# A minibinder against a Variovorax ferredoxin domain

The starting design was a 91-residue minibinder, modelled with its first helix and first strand lying against a (2Fe-2S) ferredoxin domain-containing protein from an unclassified Variovorax.

Target sequence, possibly a single domain of that protein: MTRHEDDKSTGRTPLVDVKFRGAVLVCGDCEDRSSGPRKLRARDVRKLLKQDLGAARFRLRVVESSCLGLCPKKAMALVALAGAARALAAEVRSTDDVAAFAAATVAICKDGTS

Starting binder sequence: MDDDEELRELLLELIVLIELIIDLMFANGKKKLVFFVEVDISKEAAIQVAEELQEALPDYIERRGRRVTVRIHLTYNPDGELYFRIEIELH

The two are predicted to dock like this:
Amino acid sequence: MTRHEDDKSTGRTPLVDVKFRGAVLVCGDCEDRSSGPRKLRARDVRKLLKQDLGAARFRLRVVESSCLGLCPKKAMALVALAGAARALAAEVRSTDDVAAFAAATVAICKDGTS
Amino acid sequence: MDDDEELRELLLELIVLIELIIDLMFANGKKKLVFFVEVDISKEAAIQVAEELQEALPDYIERRGRRVTVRIHLTYNPDGELYFRIEIELH
């Protein structure tokens, strides 16, 4: 496995060629709870996130997951894992909330710090 | 038609994704998580990727000193779309 032998030397080489930056997890179990979100479905939220995040230069894979342990009332849990150092969690109740979360995720990826 | 470089890139991406999710699970005390990754390659190529992933993951996990079980299956959603179903369990 050639990448394994090179990780030490290439993990920091320009860094700009690596397009994959992380993931966004969309809780797929939240919509099945009686106290879960009323209008949000994980499939639809994932599509919105793919659209909003796809405009960025960073590759973020959006995946549906089982319960993340947050169990928010009348909301859906989202978690962004943006590379090695940054995570965001949100409890979203509307598509506006989803868009705000996507914008926050992009901002963290662009800064590369914080 | 999928080529070896595309499949290798997907394999490496899935390894990184799994490691990020394992880190999240440890940080939050989550012992078991299932997630679904959309398959946008042929079923035959996806089977190859899943097999290669199961072979490669133990080396990555052991090098980090972690006791983790990862199970990878191909599954269809109700609309007939193919996904990798990835189950992670921490020990």
């Amino acid at each position: 496995m050639t990448r394994h032998e090179d990780d030490k030397s290439t993990g920091r080489t320009p860094l700009v060629d690596v397009k994959f930056r992380g993931a966004v997890l969309v809780c797929g179990d939240c919509e099945d709870r009686s106290s879960g979100p009323r209008k949000l479905r994980a499939r639809d939220v994932r599509k919105l996130l793919k659209q909003d995040l796809g405009a960025a230069r960073f590759r973020l894979r959006v995946v549906e997951s089982s319960c993340l342990g947050l169990c928010p009332k009348k909301a859906m849990a989202l978690v962004a894992l943006a590379g090695a150092a940054r995570a965001l969690a949100a409890e979203v109740r509307s598509t506006d909330d989803v868009a705000a979360f996507a914008a926050a995720t992009v901002a963290i990826c662009k800064d590369g710090t914080s | 038609m999928d080529d070896d470089e595309e499949l290798r890139e997907l394999l490496l991406e899935l390894i990184v994704l799994i490691e990020l999710i394992i880190d999240l699970m440890f940080a939050n005390g989550k012992k078991k998580l299932v997630f679904f990754v959309e398959v946008d390659i042929s079923k035959e190529a996806a089977i190859q990727v899943a097999e290669e992933l199961q072979e490669a993951l133990p080396d990555y996990i052991e090098r980090r000193g972690r006791r983790v079980t990862v199970r990878i299956h191909l599954t269809y959603n109700p609309d007939g779309e193919l996904y990798f179903r990835i189950e992670i369990e921490l020990h």

The binder's strand paired with the target through backbone hydrogen bonds, from V34 to target S66 and from F36 to target E64. Beside it, the helix laid V16, L20, I21 and L24 on a largely nonpolar surface formed by target F20, G22, L25, V79 and L81. Salt bridges joined binder E13 to target R59 and R61, binder E38 to target R46 and K50, and binder D79 to target R43.

All structures and effects on binding described here were computed, and none was measured experimentally. Each round altered the best design so far, called the parent, and its substitutions were carried forward only if the result surpassed that parent.

## The pairing strand and the helix salt bridges

Round 1 introduced L33E in the binder's first strand, where leucine had grazed target L25, S66, C67 and L68. The modelled interface deteriorated. Glutamate formed a hydrogen bond to target S66, but this probably did not repay the cost of placing a charge beside nonpolar side chains.

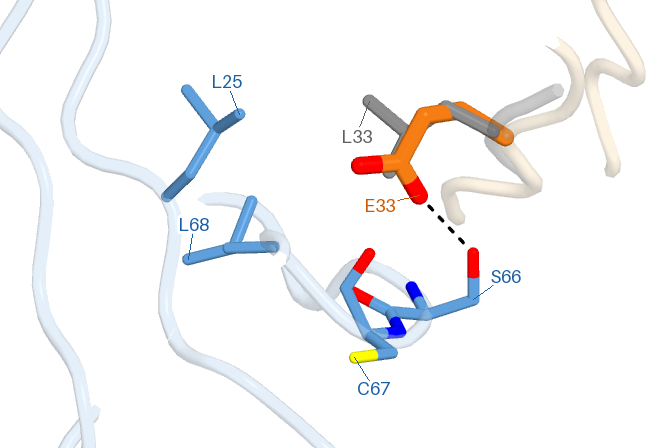
Binder L33E beside target L25, S66, C67 and L68, with the old side chain in gray, the new one in orange and target residues in blue. Only one of the repeated predictions is pictured each time, with dashes for its possible hydrogen bonds; the description keeps to bonds found in a majority of the models.

In round 2, F35Y added a hydroxyl to a strand phenylalanine that rested on target V63 and S65. The modelled interface was essentially unchanged. Tyrosine covered the same residues, and binder K30 gained contact with target L68. The hydroxyl appeared to be tolerated without contributing.

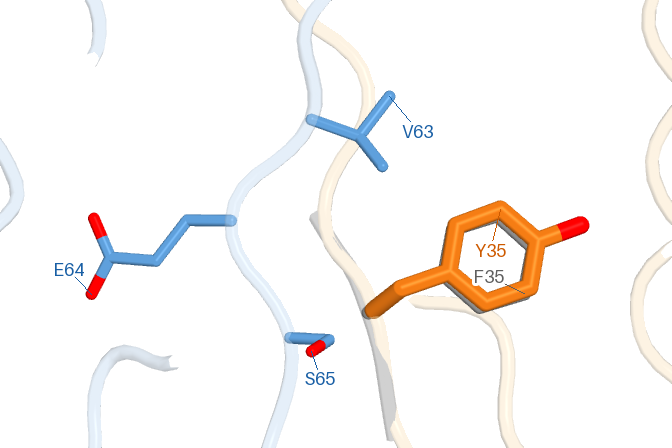
Binder F35Y with target V63, E64 and S65.

Round 3 combined E13Q and R63S. On the helix, E13 had lain against target F20 while pairing with R59 and R61, whereas binder R63, in the second strand, had no stable contact with the target. The modelled interface held about level. Glutamine hydrogen-bonded to target R61, the serine stayed unengaged, and binder L20 reached target G83. The charge at position 13 thus seemed dispensable, at least while a polar contact remained.

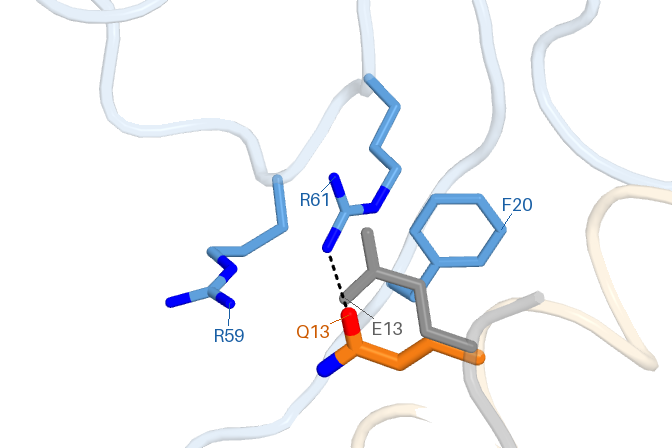
Binder E13Q with target F20, R59 and R61.

Round 4 returned to the binder ring lying over target V63 and S65, this time with F35H. Little changed in the quality of the modelled interface. Histidine kept those contacts and hydrogen-bonded to S65, while binder L17, L20 and K30 picked up target V63, L81 and L68, respectively. Together with the tyrosine result, this suggested that a flat ring sufficed here, whether polar or not.

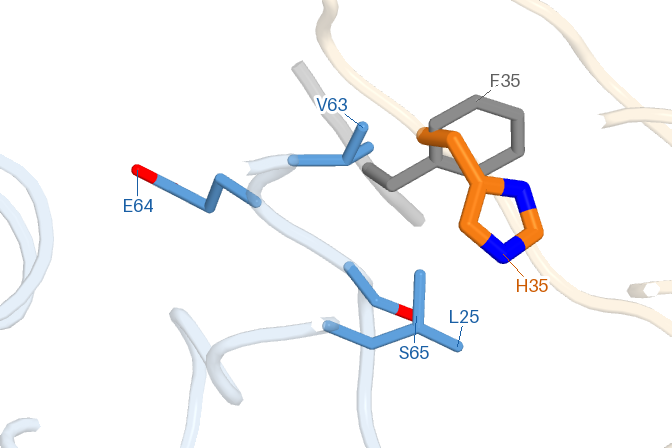
Binder F35H with target L25, V63, E64 and S65.

## The region around target R43 and the strand edge

In round 5, D79Y replaced a binder loop aspartate that formed a salt bridge with target R43. The modelled interface improved, and the variant became the parent. Tyrosine lay against R43, and binder E81, in the fourth strand, took over the salt bridge. Aromatic rings pack well against arginine, so the gain plausibly came from adding contact surface while preserving a charge pair.

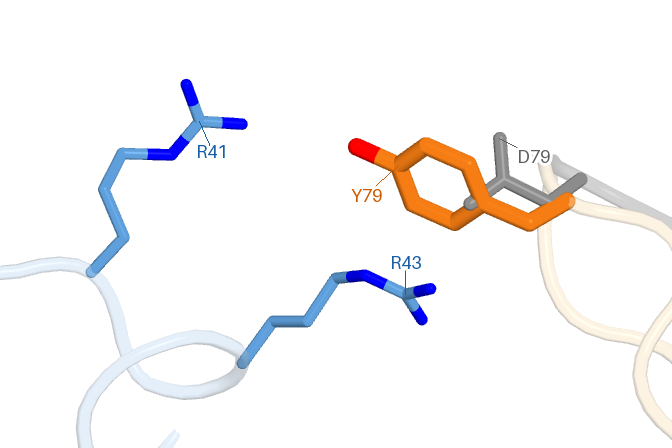
Binder D79Y with target R41 and R43.

Round 6 paired L33R, at the leucine that skimmed target L25 and S66 to L68, with E81K, at the glutamate now bridging to target R43. The modelled interface deteriorated sharply. Arginine only brushed target S66 to L68, and lysine found no lasting partner. Binder K30 also lost its hydrogen bond to the backbone of target C67, although L17 gained target V63. Reversing the charge near R43 and placing a charge at position 33 could both have been costly, but their effects were not separated.

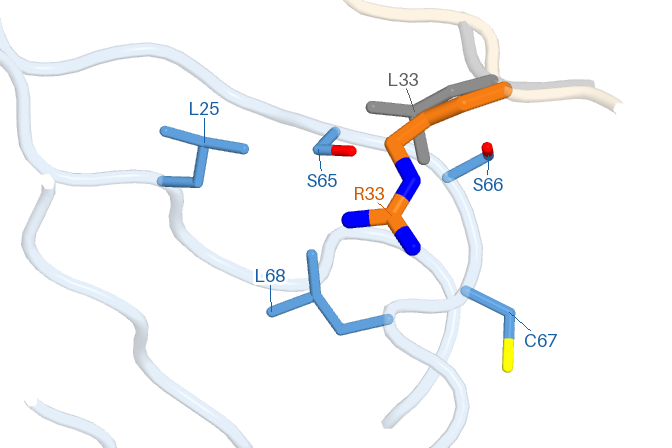
Binder L33R with target L25 and S65 to L68.

Round 7 tested E13I with V34I. In this parent, E13 touched target F20 and paired with R61, while V34 bonded to target S66 through its backbone. The result was a deterioration of the modelled interface. I13 retained F20 but gave up the salt bridge, and I34 preserved the backbone bonds. Target R61 also lost contact with binder V37 and gained a backbone hydrogen bond involving binder E38. Since glutamine had been tolerated at position 13, losing its polar group was a possible cause, though the larger residue at 34 could not be excluded.

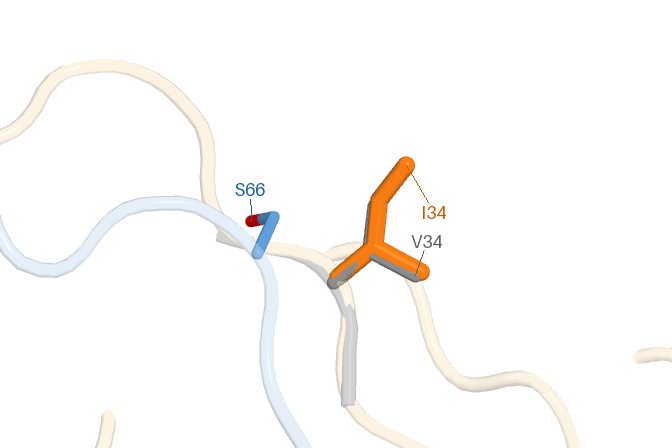
Binder V34I with target S66.

## The helix face and the target loop around L68

Round 8 introduced L24F, at a helix leucine resting on target V79 and L81, and K30F, at the loop lysine bonded to the backbone of target C67. The modelled interface was neither clearly better nor worse. F24 added target L25, F30 exchanged the hydrogen bond for contact with target L68, and binder L20 shifted from target F20 to L81. The added nonpolar contact may have been of little value, or may have been offset by the losses.

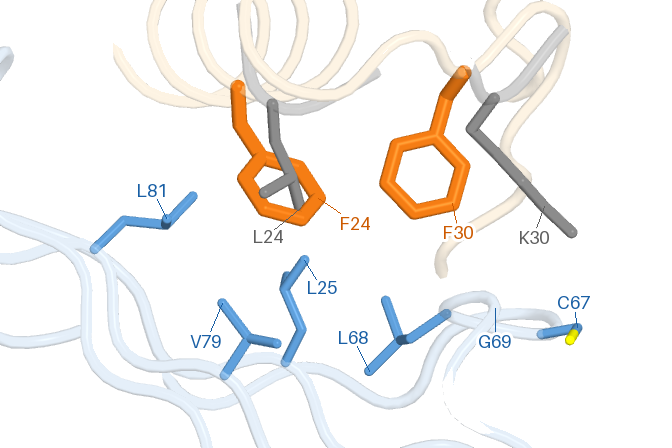
Binder L24F and K30F with target L25, C67, L68, G69, V79 and L81.

In round 9, L20F enlarged a helix residue that sat on target F20 and G22, and L33V shortened the leucine lying loosely against target L25 and S66 to L68. The modelled interface deteriorated. The new phenylalanine lay instead among target L25, V79, A80, L81 and A87, and valine met target L68. Binder N28, K30 and D40 gained contacts with target L68, G69 and R59, respectively, but binder L24 lost target L81 and K30 lost its bond to C67. The bulky ring may have displaced its neighbour, or valine may have been too small; either way, new contacts did not guarantee a better fit.

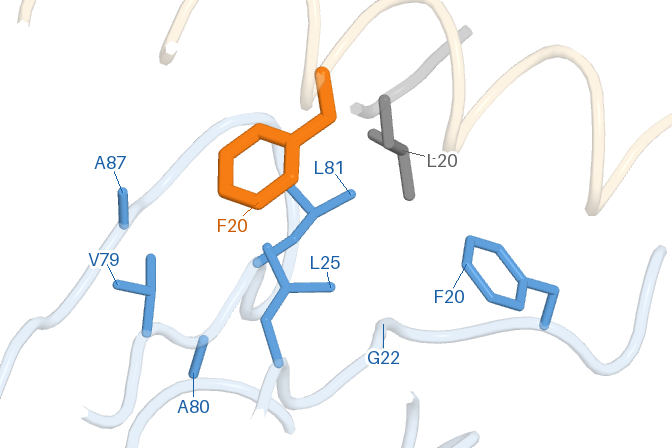
Binder L20F with target F20, G22, L25, V79, A80, L81 and A87.

Round 10 combined L24Y, at the leucine over target V79 and L81, with L33I, at the leucine grazing target L25 and S66 to L68. The modelled interface improved, and both substitutions joined D79Y in the parent. Tyrosine kept the old contacts, leaned on target L68 and hydrogen-bonded to its backbone. Isoleucine touched target S65 to L68 only lightly, and binder L20 again moved from target F20 to L81. The hydroxyl, which phenylalanine had lacked, offered an attractive explanation, but neither substitution was tested alone.

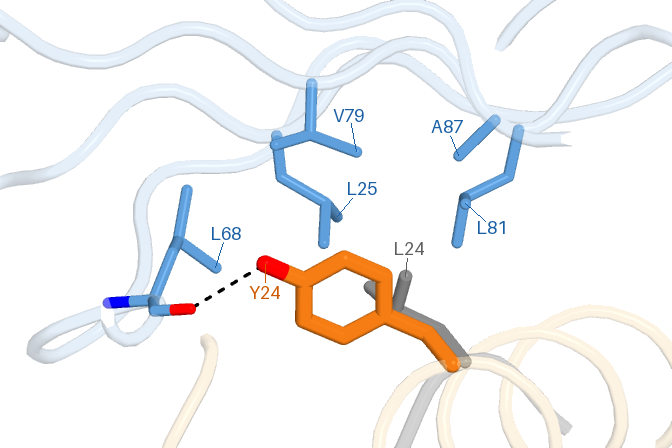
Binder L24Y with target L25, L68, V79, L81 and A87.

Round 11 made K30T at the loop lysine, which now lay against target L68 and G69 as well as bonding to the C67 backbone. The modelled interface remained comparable to the parent's. Threonine bonded to the backbone of target L68 instead, apparently an adequate exchange.

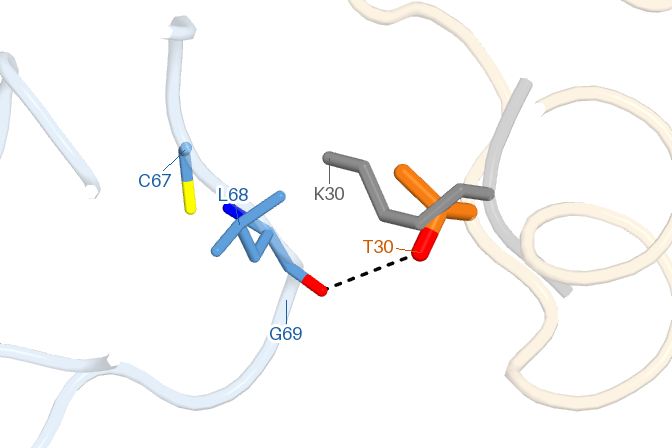
Binder K30T with target C67, L68 and G69.

## Side chains along the pairing strand

In round 12, I33S replaced the isoleucine that skirted target S65 to L68. This caused the modelled interface to deteriorate. Serine retained only a faint contact with target S66, and binder I21 lost target L25, although binder F35, F36 and V37 gained packing against target L25, E64 and V63, respectively. In keeping with the earlier variants, position 33 appeared to need nonpolar bulk despite its light contacts, perhaps to support the surrounding packing.

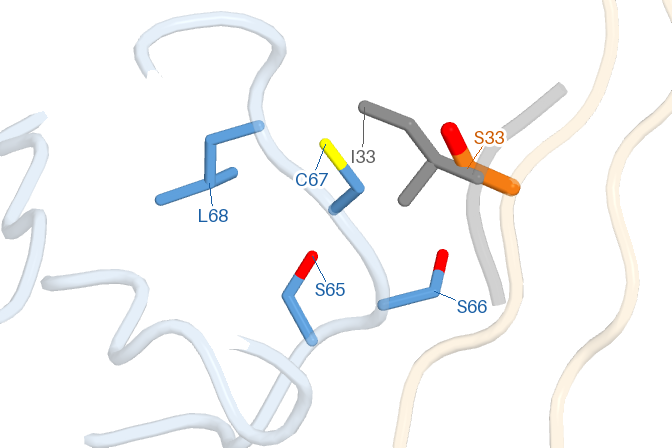
Binder I33S with target S65, S66, C67 and L68.

Round 13 examined F36V, at a residue whose backbone paired with that of target E64. The modelled interface deteriorated. Valine preserved the pairing and even packed against E64, so the contacts did not explain the result.

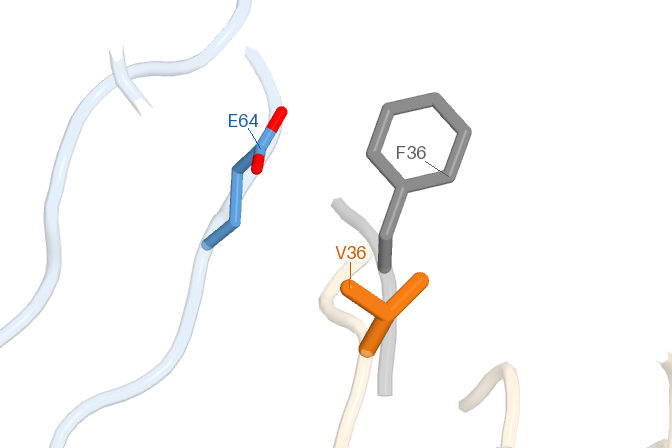
Binder F36V with target E64.

## The binder loops, mid-helix and strand

Round 14 joined D3E, at a binder loop position without persistent target contact, to K30L, at the lysine engaging target C67, L68 and G69. There was no appreciable change in the modelled interface. E3 remained unengaged, and leucine kept only the contact with target L68, suggesting that the lysine's hydrogen bond was not essential.

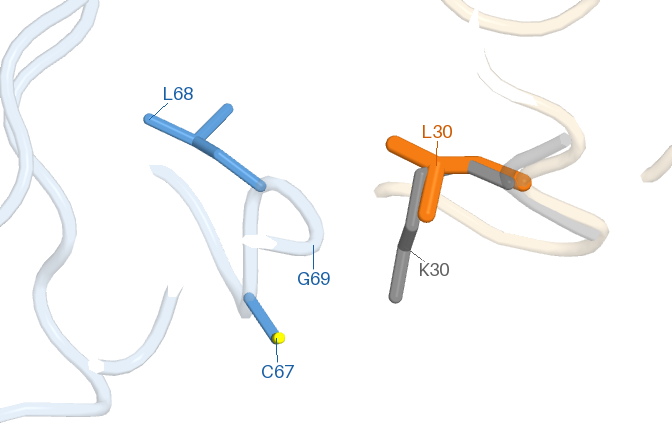
Binder K30L with target C67, L68 and G69.

In round 15, L17M altered a helix leucine that rested against target F20. The modelled interface improved, and the substitution was carried forward. Methionine retained F20 and extended to target A23, R61 and V63. Its longer, unbranched and flexible side chain probably filled space that leucine could not consistently reach.

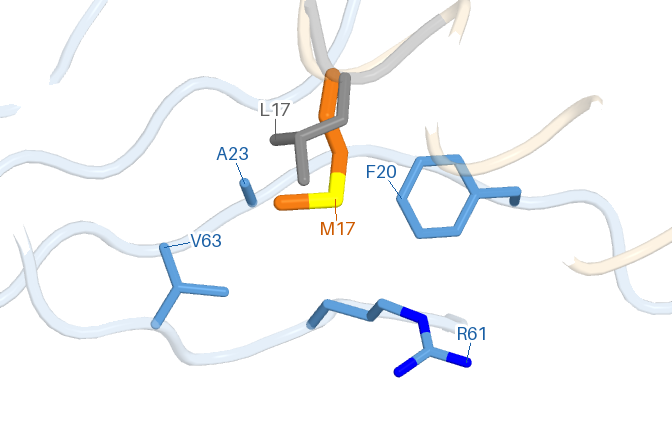
Binder L17M with target F20, A23, R61 and V63.

Round 16 applied K30L and F36Y to this parent, in which K30 contacted target C67 to G69 and F36 paired with the backbone of target E64. The modelled interface stayed much as it was. Leucine again touched only target L68, and tyrosine maintained the pairing, consistent with both being tolerated.

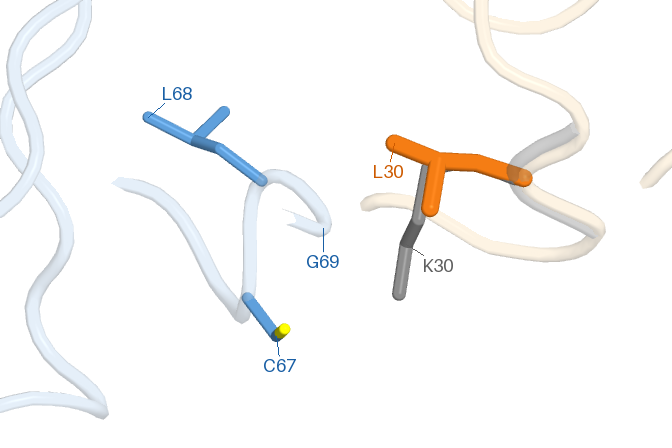
Binder K30L with target C67, L68 and G69, with the old binder superimposed on the new pose.

Round 17 tested F36Y alone, at the same backbone partner of target E64. The modelled interface neither improved nor deteriorated noticeably, and the backbone hydrogen bonding persisted. Because tyrosine could replace phenylalanine where valine could not, a large or aromatic side chain seemed to matter here.

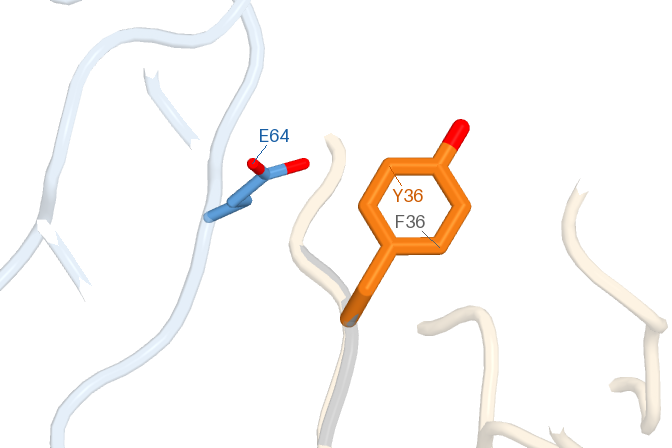
Binder F36Y with target E64.

## The resulting interface

The best design was that of round 15, carrying L17M, L24Y, L33I and D79Y. Its modelled interface was greatly improved over that of the starting design and was predicted with confidence.

Final binder sequence: MDDDEELRELLLELIVMIELIIDYMFANGKKKIVFFVEVDISKEAAIQVAEELQEALPDYIERRGRRVTVRIHLTYNPYGELYFRIEIELH

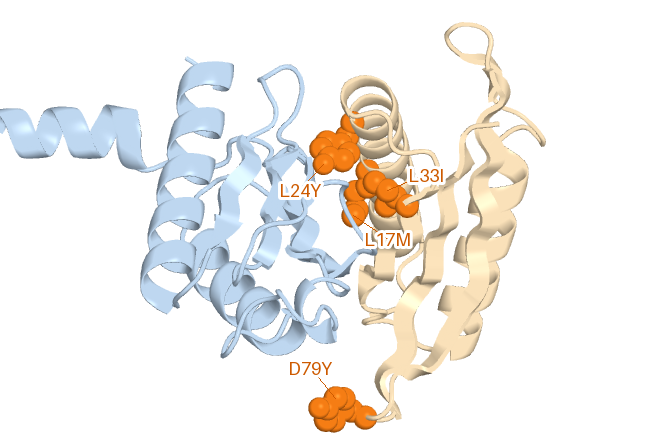
The whole final complex, with the target in pale blue, the binder in pale orange and side chains that differ from the start as orange spheres.

The predictions favored a binder that paired its backbone at positions 34 and 36 with target S66 and E64, while a helix covered the adjacent nonpolar surface. On that helix they favored methionine at 17, reaching from target F20 to V63, and tyrosine at 24, bonded to the target L68 backbone, although the tyrosine was assessed only alongside isoleucine at 33. The strand was best served by leucine or isoleucine at 33 and by phenylalanine or tyrosine at 36, and every ring tried at 35 was accepted. Target R43 was best met by tyrosine at binder position 79 with glutamate at 81. Binder E38 retained its salt bridges to target R46 and K50 but was never varied, whereas position 30 accepted quite different side chains.

The predictions disfavored a charged or small polar residue at binder position 33 and valine at 36. Less certainly, because each came with another substitution, they also argued against lysine at 81, phenylalanine at 20 and the loss of a polar side chain at 13.